# A nanobody against a HicA-family toxin

The target was a HicA-family addiction module toxin from Candidatus Woesebacteria.

Target sequence: MAKLPVITARETLKKLRKSGMVVVRKTGSHFILRGSKGRYASVPMHSRVTLKKGTLKNILKGAQLSADKFKKL

Starting nanobody: QVQLVESGGGLVQAGDSLRLSCAASGRTSSTFAMGWFRQALGKEREFVAVIFLKVDVTYYTDSVKGRFTISRDNAKNTVYLQMNSLKPEDTAVYYCARANEYSDFDYESPSSYDYWGQGTQVTVSS

Co-folded model of the target and the binder:
């Protein structure tokens, strides 16, 4: 498994936007992002704490990003 | 500084199709989302469909899913609403709406949109 970075929800949102995703709605404390070709992510925004690795893994899977590509954003 | 003009409304029978157009002019280059809303007599304006232009993602209210399709023609700065299998319950004034991107945008909320057309009447008789 490629190593996942230690990263906050806020920083993750910034990287997802750099990758061409857009926020389409806000559900309470989560932003819902969509991209072309079925890309999807749900990112908590009220937290400045580091995302759990399982949460980040699921975000990257839906966003169709490898850990290596995500780190470089 | 954006103007929106709807067209294509009319009187049709249940089961018929109509295509609405929304032509945008002015400063359109920063448009994030285009939506269709409708307002039946005595009711509040309700969400129908949205397209996010950067990513070509669309959403629909449940009662129109499978019958209505939102699309766009960037060369003409125009969005369309193809309405198939029309029902009397679809009778309303249809409004086109436009929004820039911002953090609290809610595509179902009329208050999230900053420019609106004057509306086009769609009447579906039984």
């Amino acid at each position: 498994m490629a190593k996942l970075p230690v990263i906050t929800a806020r920083e993750t949102l910034k990287k997802l936007r750099k990758s061409g995703m857009v926020v389409v709605r806000k559900t309470g404390s989560h932003f819902i992002l969509r991209g072309s070709k079925g890309r999807y992510a749900s990112v908590p925004m009220h937290s400045r704490v580091t995302l759990k690795k399982g949460t980040l893994k699921n975000i990257l899977k839906g966003a169709q990003l490898s850990a290596d590509k995500f780190k470089k954003l | 500084q954006v103007q929106l003009v709807e067209s294509g409304g009319g009187l049709v029978q249940a089961g018929d199709s109509l295509r609405l157009s929304c032509a945008a002019s002015g400063r359109t280059s920063s448009t994030f989302a285009m939506g269709w809303f409708r307002q039946a007599l005595g009711k509040e304006r309700e969400f129908v469909a949205v397209i996010f232009l950067k990513v070509d993602v669309t959403y629909y209210t449940d009662s129109v899913k499978g019958r209505f399709t939102i699309s766009r023609d960037n060369a003409k700065n125009t969005v369309y609403l193809q309405m198939n299998s029309l029902k009397p319950e679809d009778t309303a004034v249809y409004y086109c709406a436009r929004a820039n991107e911002y953090s609290d945008f809610d595509y179902e909320s009329p208050s999230s949109y900053d420019y609106w057309g004057q509306g086009t009447q769609v009447t579906v008789s039984s």

The site centred on target strands where Val22 and Val24 lay among the basic residues Arg25, Lys26 and Arg34, with a helix nearby. The binder, numbered sequentially here, began with contacts mostly from its CDR2 loop, plus Phe32 in CDR1 and Asp104 in CDR3.

All structures and binding changes were computed, not measured. Each round altered the baseline, the best design so far, and its changes were dropped unless noted.

## 1. Valine 55 to leucine

Binder Val55 in CDR2 rested against target Val22 and Gly35. Leucine was predicted to impair binding severely. No reliable pose emerged, perhaps because the longer side chain did not fit there.

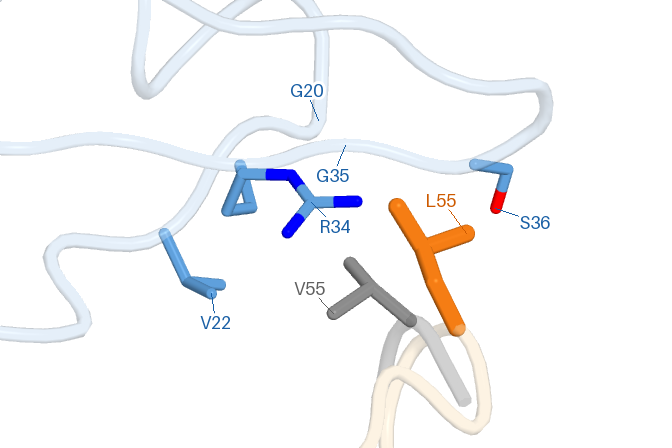
Valine 55 (gray) to leucine (orange), overlaid on the baseline pose, with target residues including Val22 and Gly35 in blue. The close-ups each come from a single predicted structure, whose polar contacts are dashed; the description keeps to bonds found in a majority of the models.

## 2. Tyrosine 107 to histidine

Binder Tyr107 in CDR3 only grazed target Val24 and Arg25. With histidine, the modelled interaction got much weaker. The variant could not be placed with confidence, suggesting that tyrosine mattered more than its light contacts implied.

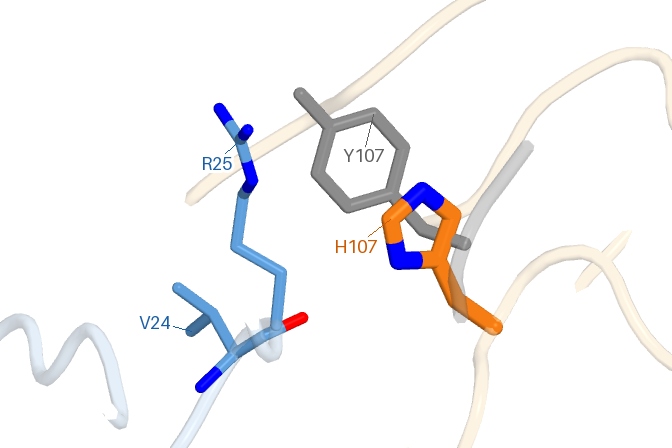
Tyrosine 107 to histidine, beside target Val24 and Arg25.

## 3. Tyrosine 107 to glutamate

The same tyrosine, at the edge of target Val24 and Arg25, became glutamate. This variant was a far poorer predicted binder, with no dependable pose. An acid could in principle pair with arginine, but apparently neither charge nor histidine's smaller ring replaced tyrosine.

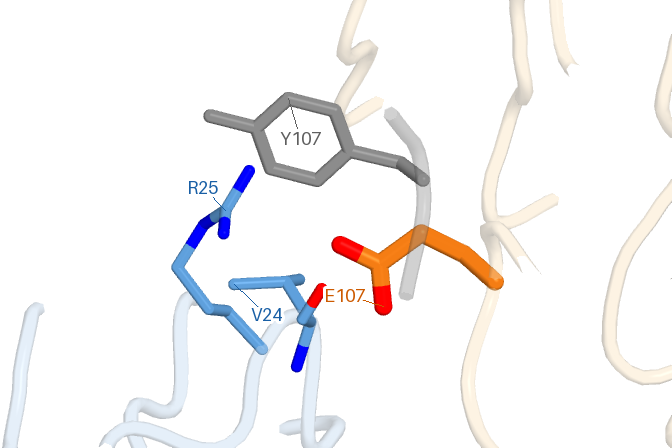
Tyrosine 107 to glutamate, beside target Val24 and Arg25.

## 4. Phenylalanine 52 to leucine and phenylalanine 105 to leucine

Binder Phe52 in CDR2 lay against target Val24, while Phe105 in CDR3 had no consistent partner. The pair of leucines was predicted to weaken binding greatly. The pose became uncertain, and the loss of either flat ring could have been responsible.

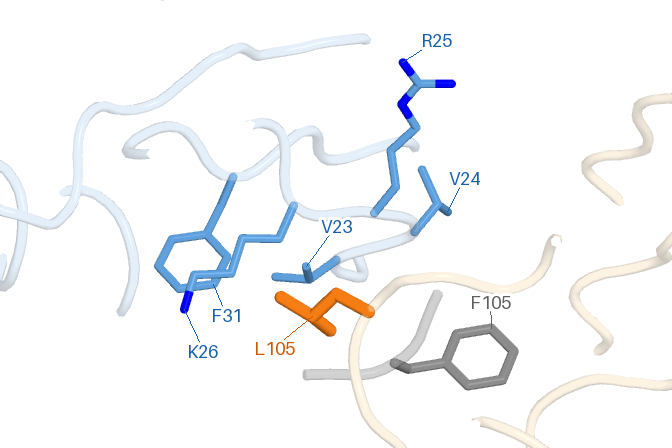
Phenylalanine 105 to leucine, overlaid on the baseline pose near target Val23 to Lys26 and Phe31.

## 5. Valine 55 to histidine and valine 57 to tyrosine

In CDR2, binder Val55 touched target Val22 and Gly35, and Val57 touched target Arg34. The variant was predicted to bind much worse. It had no reliable pose, possibly because rings crowded a surface suited to compact side chains.

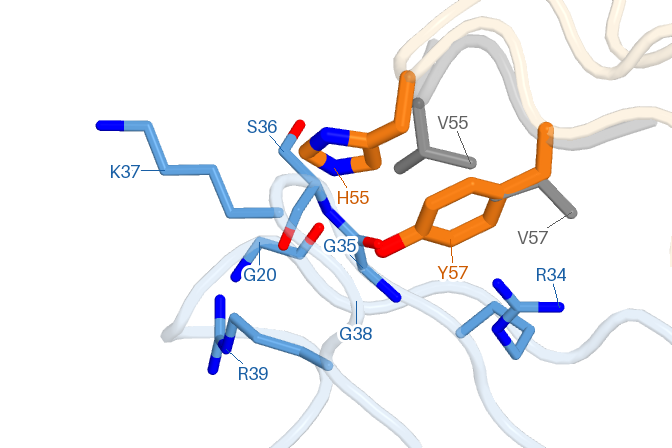
Valine 55 to histidine and valine 57 to tyrosine, overlaid on the baseline pose near target Arg34 to Arg39.

## 6. Glutamate 108 to tyrosine and serine 109 to threonine

Neither CDR3 residue had a lasting target contact. Together the changes were predicted to improve binding, and both entered the baseline.

Binder Tyr108 hydrogen-bonded to the backbone of target Val24 and lay against target Arg25, while binder Phe105 gained contacts with target Val23 and Phe31. Aromatic rings pack well along arginine, and binder Thr109 found no steady partner, so tyrosine was the likelier contributor, though it was not tested alone.

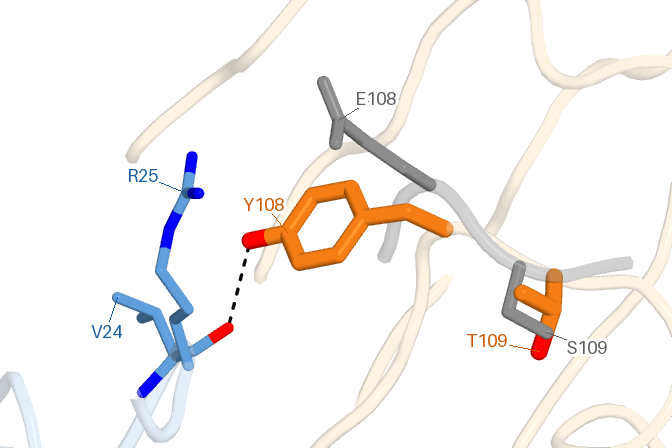
Glutamate 108 to tyrosine and serine 109 to threonine, with target Val24 and Arg25.

## 7. Phenylalanine 32 to isoleucine and tyrosine 108 to isoleucine

Binder Phe32 touched target Val22, and Tyr108 engaged target Val24 and Arg25. The modelled interaction got weaker. Binder Ile32 had no steady contact, and Ile108 kept its packing but could not make the side-chain hydrogen bond. Binder Phe105 also left target Val23 and Phe31. These losses apparently outweighed gains that included a salt bridge from binder Asp104 to target Lys26.

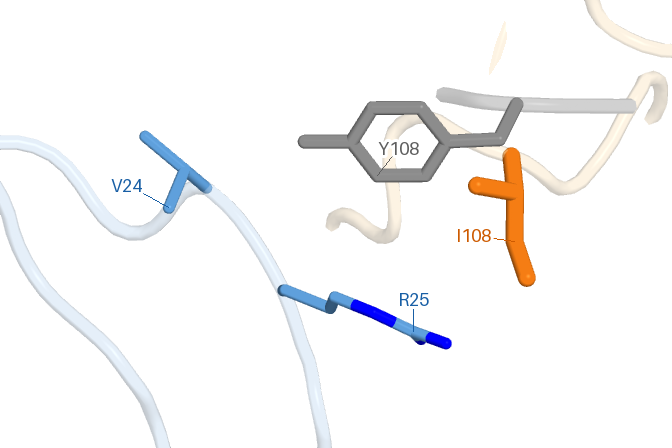
Tyrosine 108 to isoleucine, beside target Val24 and Arg25.

## 8. Aspartate 104 to tyrosine

In this baseline, binder Asp104 only brushed target Lys26. Tyrosine was predicted to weaken binding sharply. The new ring reached target Phe31, but binder Phe105 lost target Val23 and Phe31, and binder Tyr108 lost its hydrogen bond. The added bulk may have displaced its neighbours.

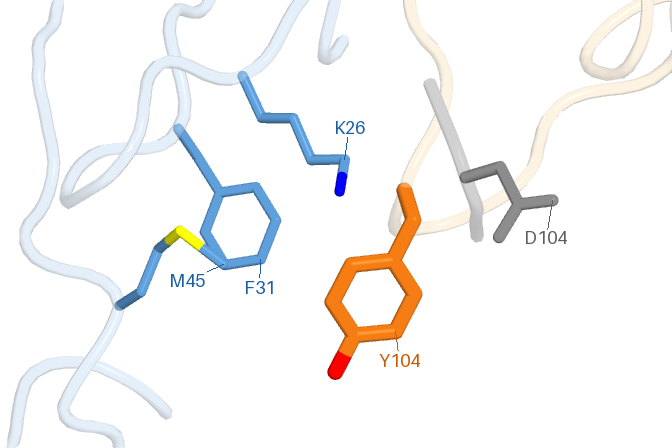
Aspartate 104 to tyrosine, with target Lys26, Phe31 and Met45.

## 9. Phenylalanine 105 to leucine

Binder Phe105 now nestled against target Val23, Arg25 and Phe31. Leucine alone made a far poorer predicted binder. No trustworthy pose remained, suggesting that the position needed the ring's shape as well as its hydrophobicity.

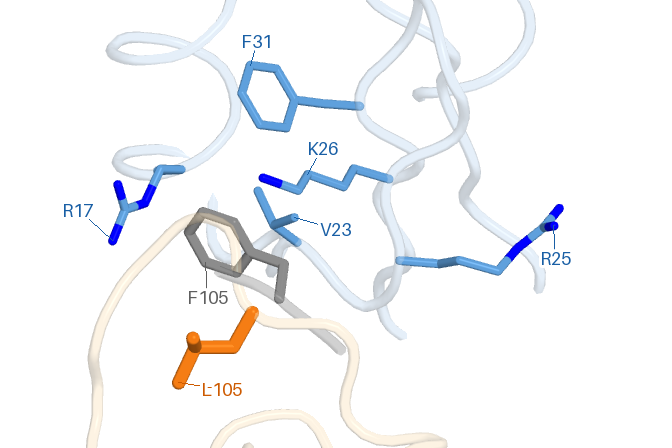
Phenylalanine 105 to leucine, near target Val23, Arg25 and Phe31.

## 10. Phenylalanine 32 to serine

Binder Phe32 still rested on target Val22. Serine was predicted to strengthen binding, and it joined the baseline.

Serine scarcely reached that valine, but the pose shifted. Binder Glu101 moved against target Val22, and binder Asp104 packed and formed a salt bridge with target Lys26. In exchange, binder Phe105 left target Val23 and Phe31, and binder Tyr108 lost its hydrogen bond. A small CDR1 residue may have let CDR3 settle more favourably.

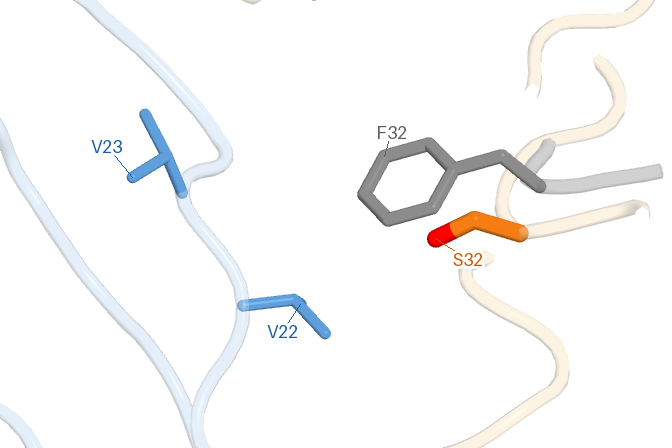
Phenylalanine 32 to serine, with target Val22 and Val23.

## 11. Tyrosine 59 to glutamate and tyrosine 108 to glutamine

Binder Tyr59 in CDR2 touched target Val24 and hydrogen-bonded to target Arg34, while Tyr108 lay on target Arg25. The variant was predicted to bind far worse. Binder Glu59 made salt bridges with both arginines, but Gln108 hardly touched the target, and binder Glu101 lost target Val22 and a salt bridge to Arg17 in the target's helix. The new charge pairs seemingly did not repay those losses.

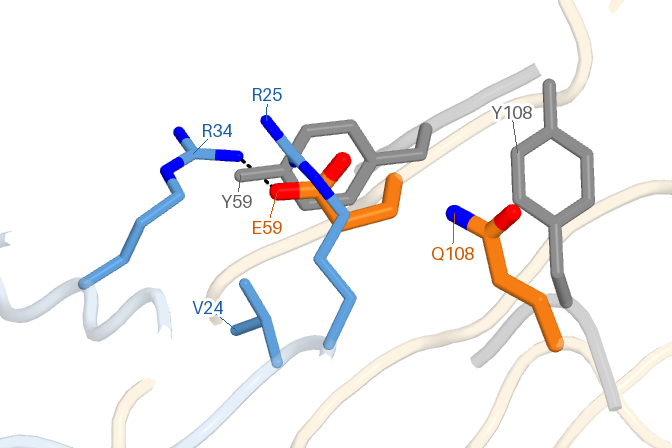
Tyrosine 59 to glutamate and tyrosine 108 to glutamine, with target Val24, Arg25 and Arg34.

## 12. Aspartate 104 to glutamate and phenylalanine 105 to tryptophan

Binder Asp104 paired with target Lys26, and Phe105 now touched target Val24. Enlarging both was predicted to impair binding greatly. Binder Glu104 only skimmed the lysine, against which Trp105 now lay. Binder Glu101 lost its contacts, and Tyr107 lost a backbone hydrogen bond with target Val24. Size, it seemed, mattered even when charge and aromaticity were preserved.

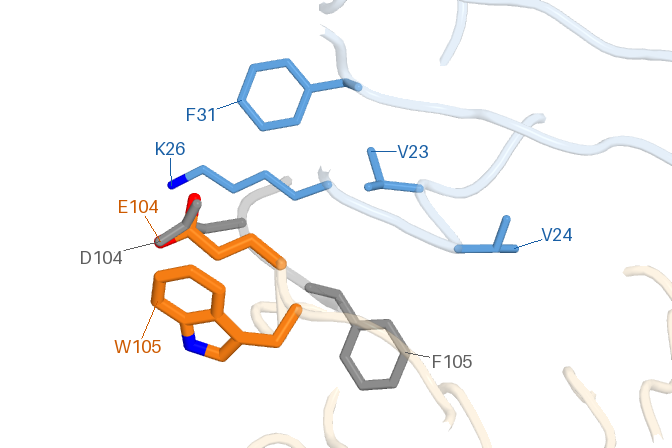
Aspartate 104 to glutamate and phenylalanine 105 to tryptophan, near target Val24 and Lys26.

## 13. Tyrosine 108 to tryptophan

Binder Tyr108 lay along target Arg25. With tryptophan, the modelled interaction got much weaker. That contact survived, but binder Glu101 lost target Arg17 and Val22, and Asp104 no longer packed against target Lys26. The larger ring probably disturbed the seating of CDR3.

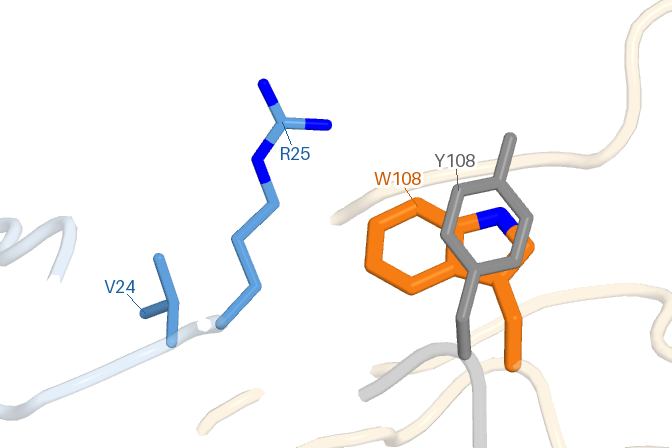
Tyrosine 108 to tryptophan, beside target Val24 and Arg25.

## 14. Valine 55 to histidine and serine 103 to glutamate

Binder Val55 met target Val22 and Gly35, while Ser103 in CDR3 met target Arg17. The result was a much poorer predicted binder, with no convincing pose. Crowding at position 55 would fit rounds 1 and 5, although the glutamate may also have contributed.

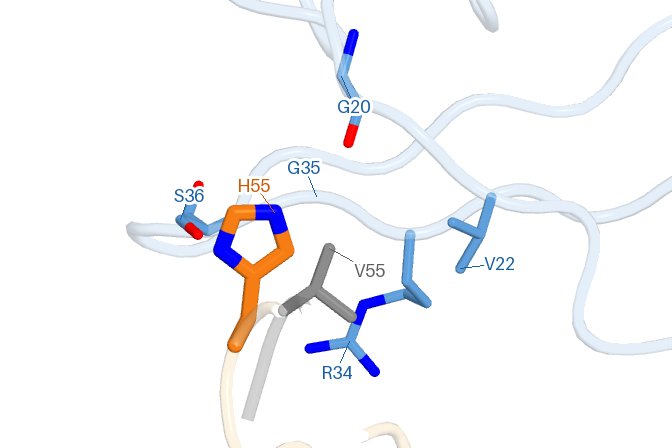
Valine 55 to histidine, overlaid on the baseline pose near target Val22 and Gly35.

## 15. Phenylalanine 52 to tyrosine and tyrosine 108 to glycine

Binder Phe52 and Tyr108 covered target Val24 and Arg25, respectively. The changes were predicted to weaken binding severely, leaving the pose unresolved. A hydroxyl at a nonpolar contact, the loss of a ring beside arginine, or both could explain this.

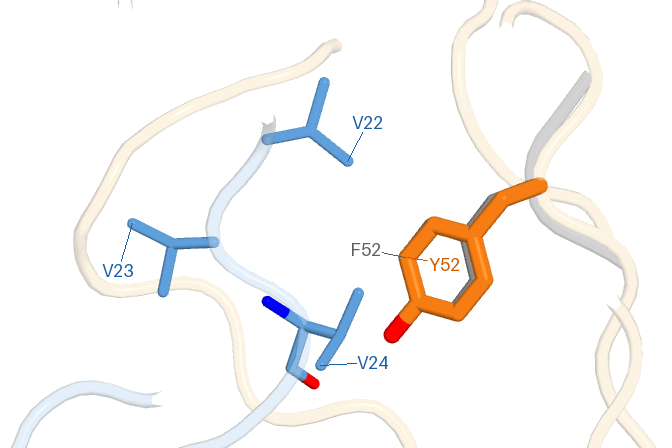
Phenylalanine 52 to tyrosine, overlaid on the baseline pose near target Val22, Val23 and Val24.

## 16. Valine 57 to isoleucine and phenylalanine 105 to histidine

Binder Val57 leaned on target Arg34, and Phe105 on target Val24. This variant was predicted to bind much worse. Binder Ile57 kept the arginine contact, but His105 only skimmed the strand, and Glu101 and Asp104 lost contacts. The smaller, more polar ring was a plausible cause, though neither change was isolated.

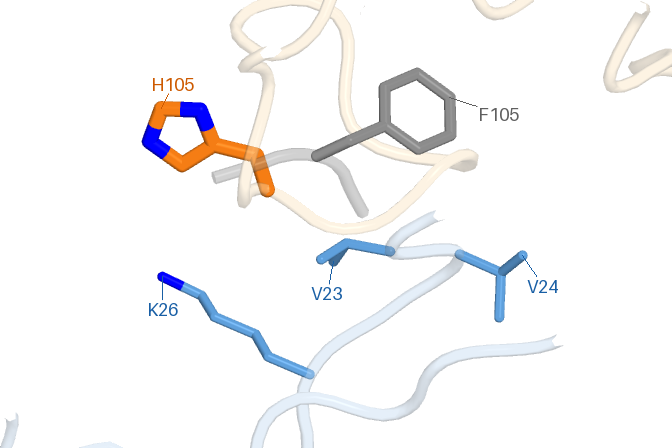
Phenylalanine 105 to histidine, with target Val23, Val24 and Lys26.

## 17. Glutamate 101 to leucine and phenylalanine 105 to threonine

Binder Glu101 paired with target Arg17 and touched target Val22, while Phe105 touched target Val24. The modelled interaction got far weaker. No reliable pose remained to show whether losing the charge or the ring cost more.

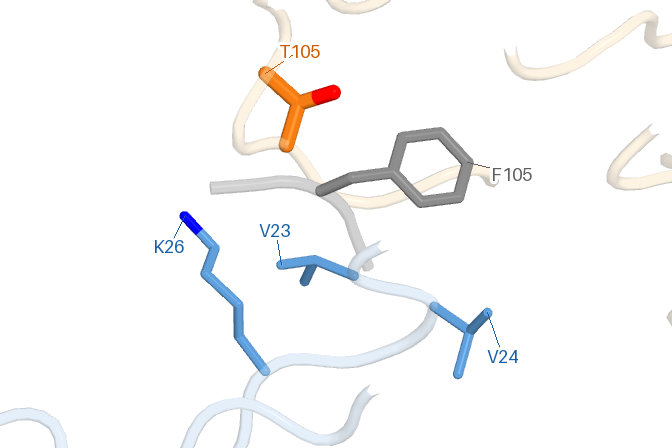
Phenylalanine 105 to threonine, with target Val23, Val24 and Lys26.

## 18. Phenylalanine 52 to tyrosine and aspartate 106 to tyrosine

Binder Phe52 sat against target Val24, and Asp106 in CDR3 against target Arg25. The two tyrosines were predicted to impair binding greatly, and placement became uncertain. The hydroxyl at position 52 was again suspect, as was removing an acid from a basic surface.

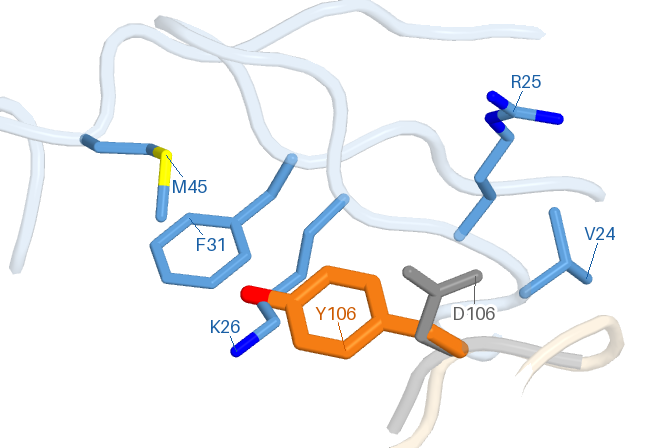
Aspartate 106 to tyrosine, overlaid on the baseline pose near target Arg25, Lys26 and Phe31.

## 19. Serine 32 to proline and tyrosine 102 to phenylalanine

Binder Ser32 lightly touched target Val22, and Tyr102 in CDR3 grazed target Arg17 and Val23. The variant was a far poorer predicted binder. Neither new residue held a contact, the pose shifted, and binder Glu101 and Asp104 lost contacts. The faint original contacts did not explain so large an effect, which may have arisen through loop shape.

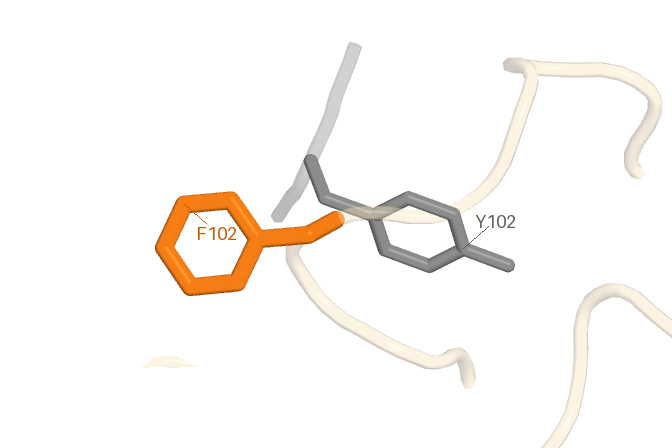
Tyrosine 102 to phenylalanine, with the old binder overlaid on the new pose and no target residue close enough to draw.

## The final design and what the target wanted

The best design came from round 10 and carried phenylalanine 32 to serine, glutamate 108 to tyrosine and serine 109 to threonine. It was predicted to bind far better than the start, with a confidently modelled interface.

Final nanobody: QVQLVESGGGLVQAGDSLRLSCAASGRTSSTSAMGWFRQALGKEREFVAVIFLKVDVTYYTDSVKGRFTISRDNAKNTVYLQMNSLKPEDTAVYYCARANEYSDFDYYTPSSYDYWGQGTQVTVSS

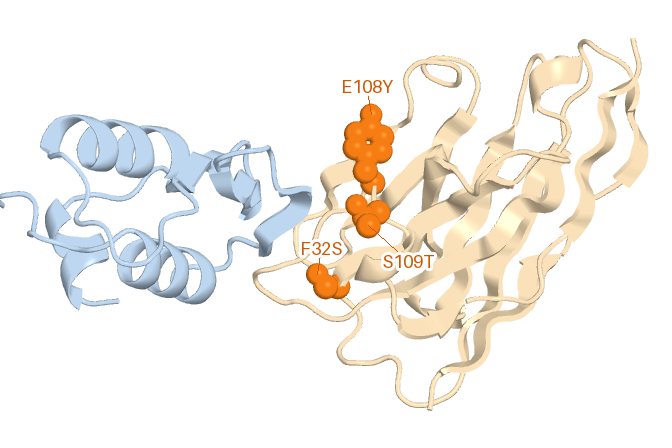
The final complex, with the target pale blue, the binder pale orange and the changed side chains as orange spheres.

In CDR2, the predictions favoured compact valines at 55, against target Val22 and Gly35, and at 57, against target Arg34. The rings of binder Phe52 and Tyr59 covered target Val24, and the tyrosine also hydrogen-bonded to target Arg34.

In CDR3, they favoured acids and rings. Binder Glu101 and Asp104 formed salt bridges with target Arg17 and Lys26, while binder Ser103 and Asp106 touched target Arg17 and Arg25. Binder Phe105, Tyr107 and Tyr108 covered target Val24 and Arg25, with Tyr107 bonded backbone to backbone with the valine. A small serine at binder position 32 appeared to allow this arrangement.

The single changes argued against lengthening binder Val55, replacing the rings at 105 and 107, or placing tyrosine at 104 or tryptophan at 108. New contacts, even salt bridges, did not improve predicted binding when binder Glu101 lost its hold on target Arg17 and Val22.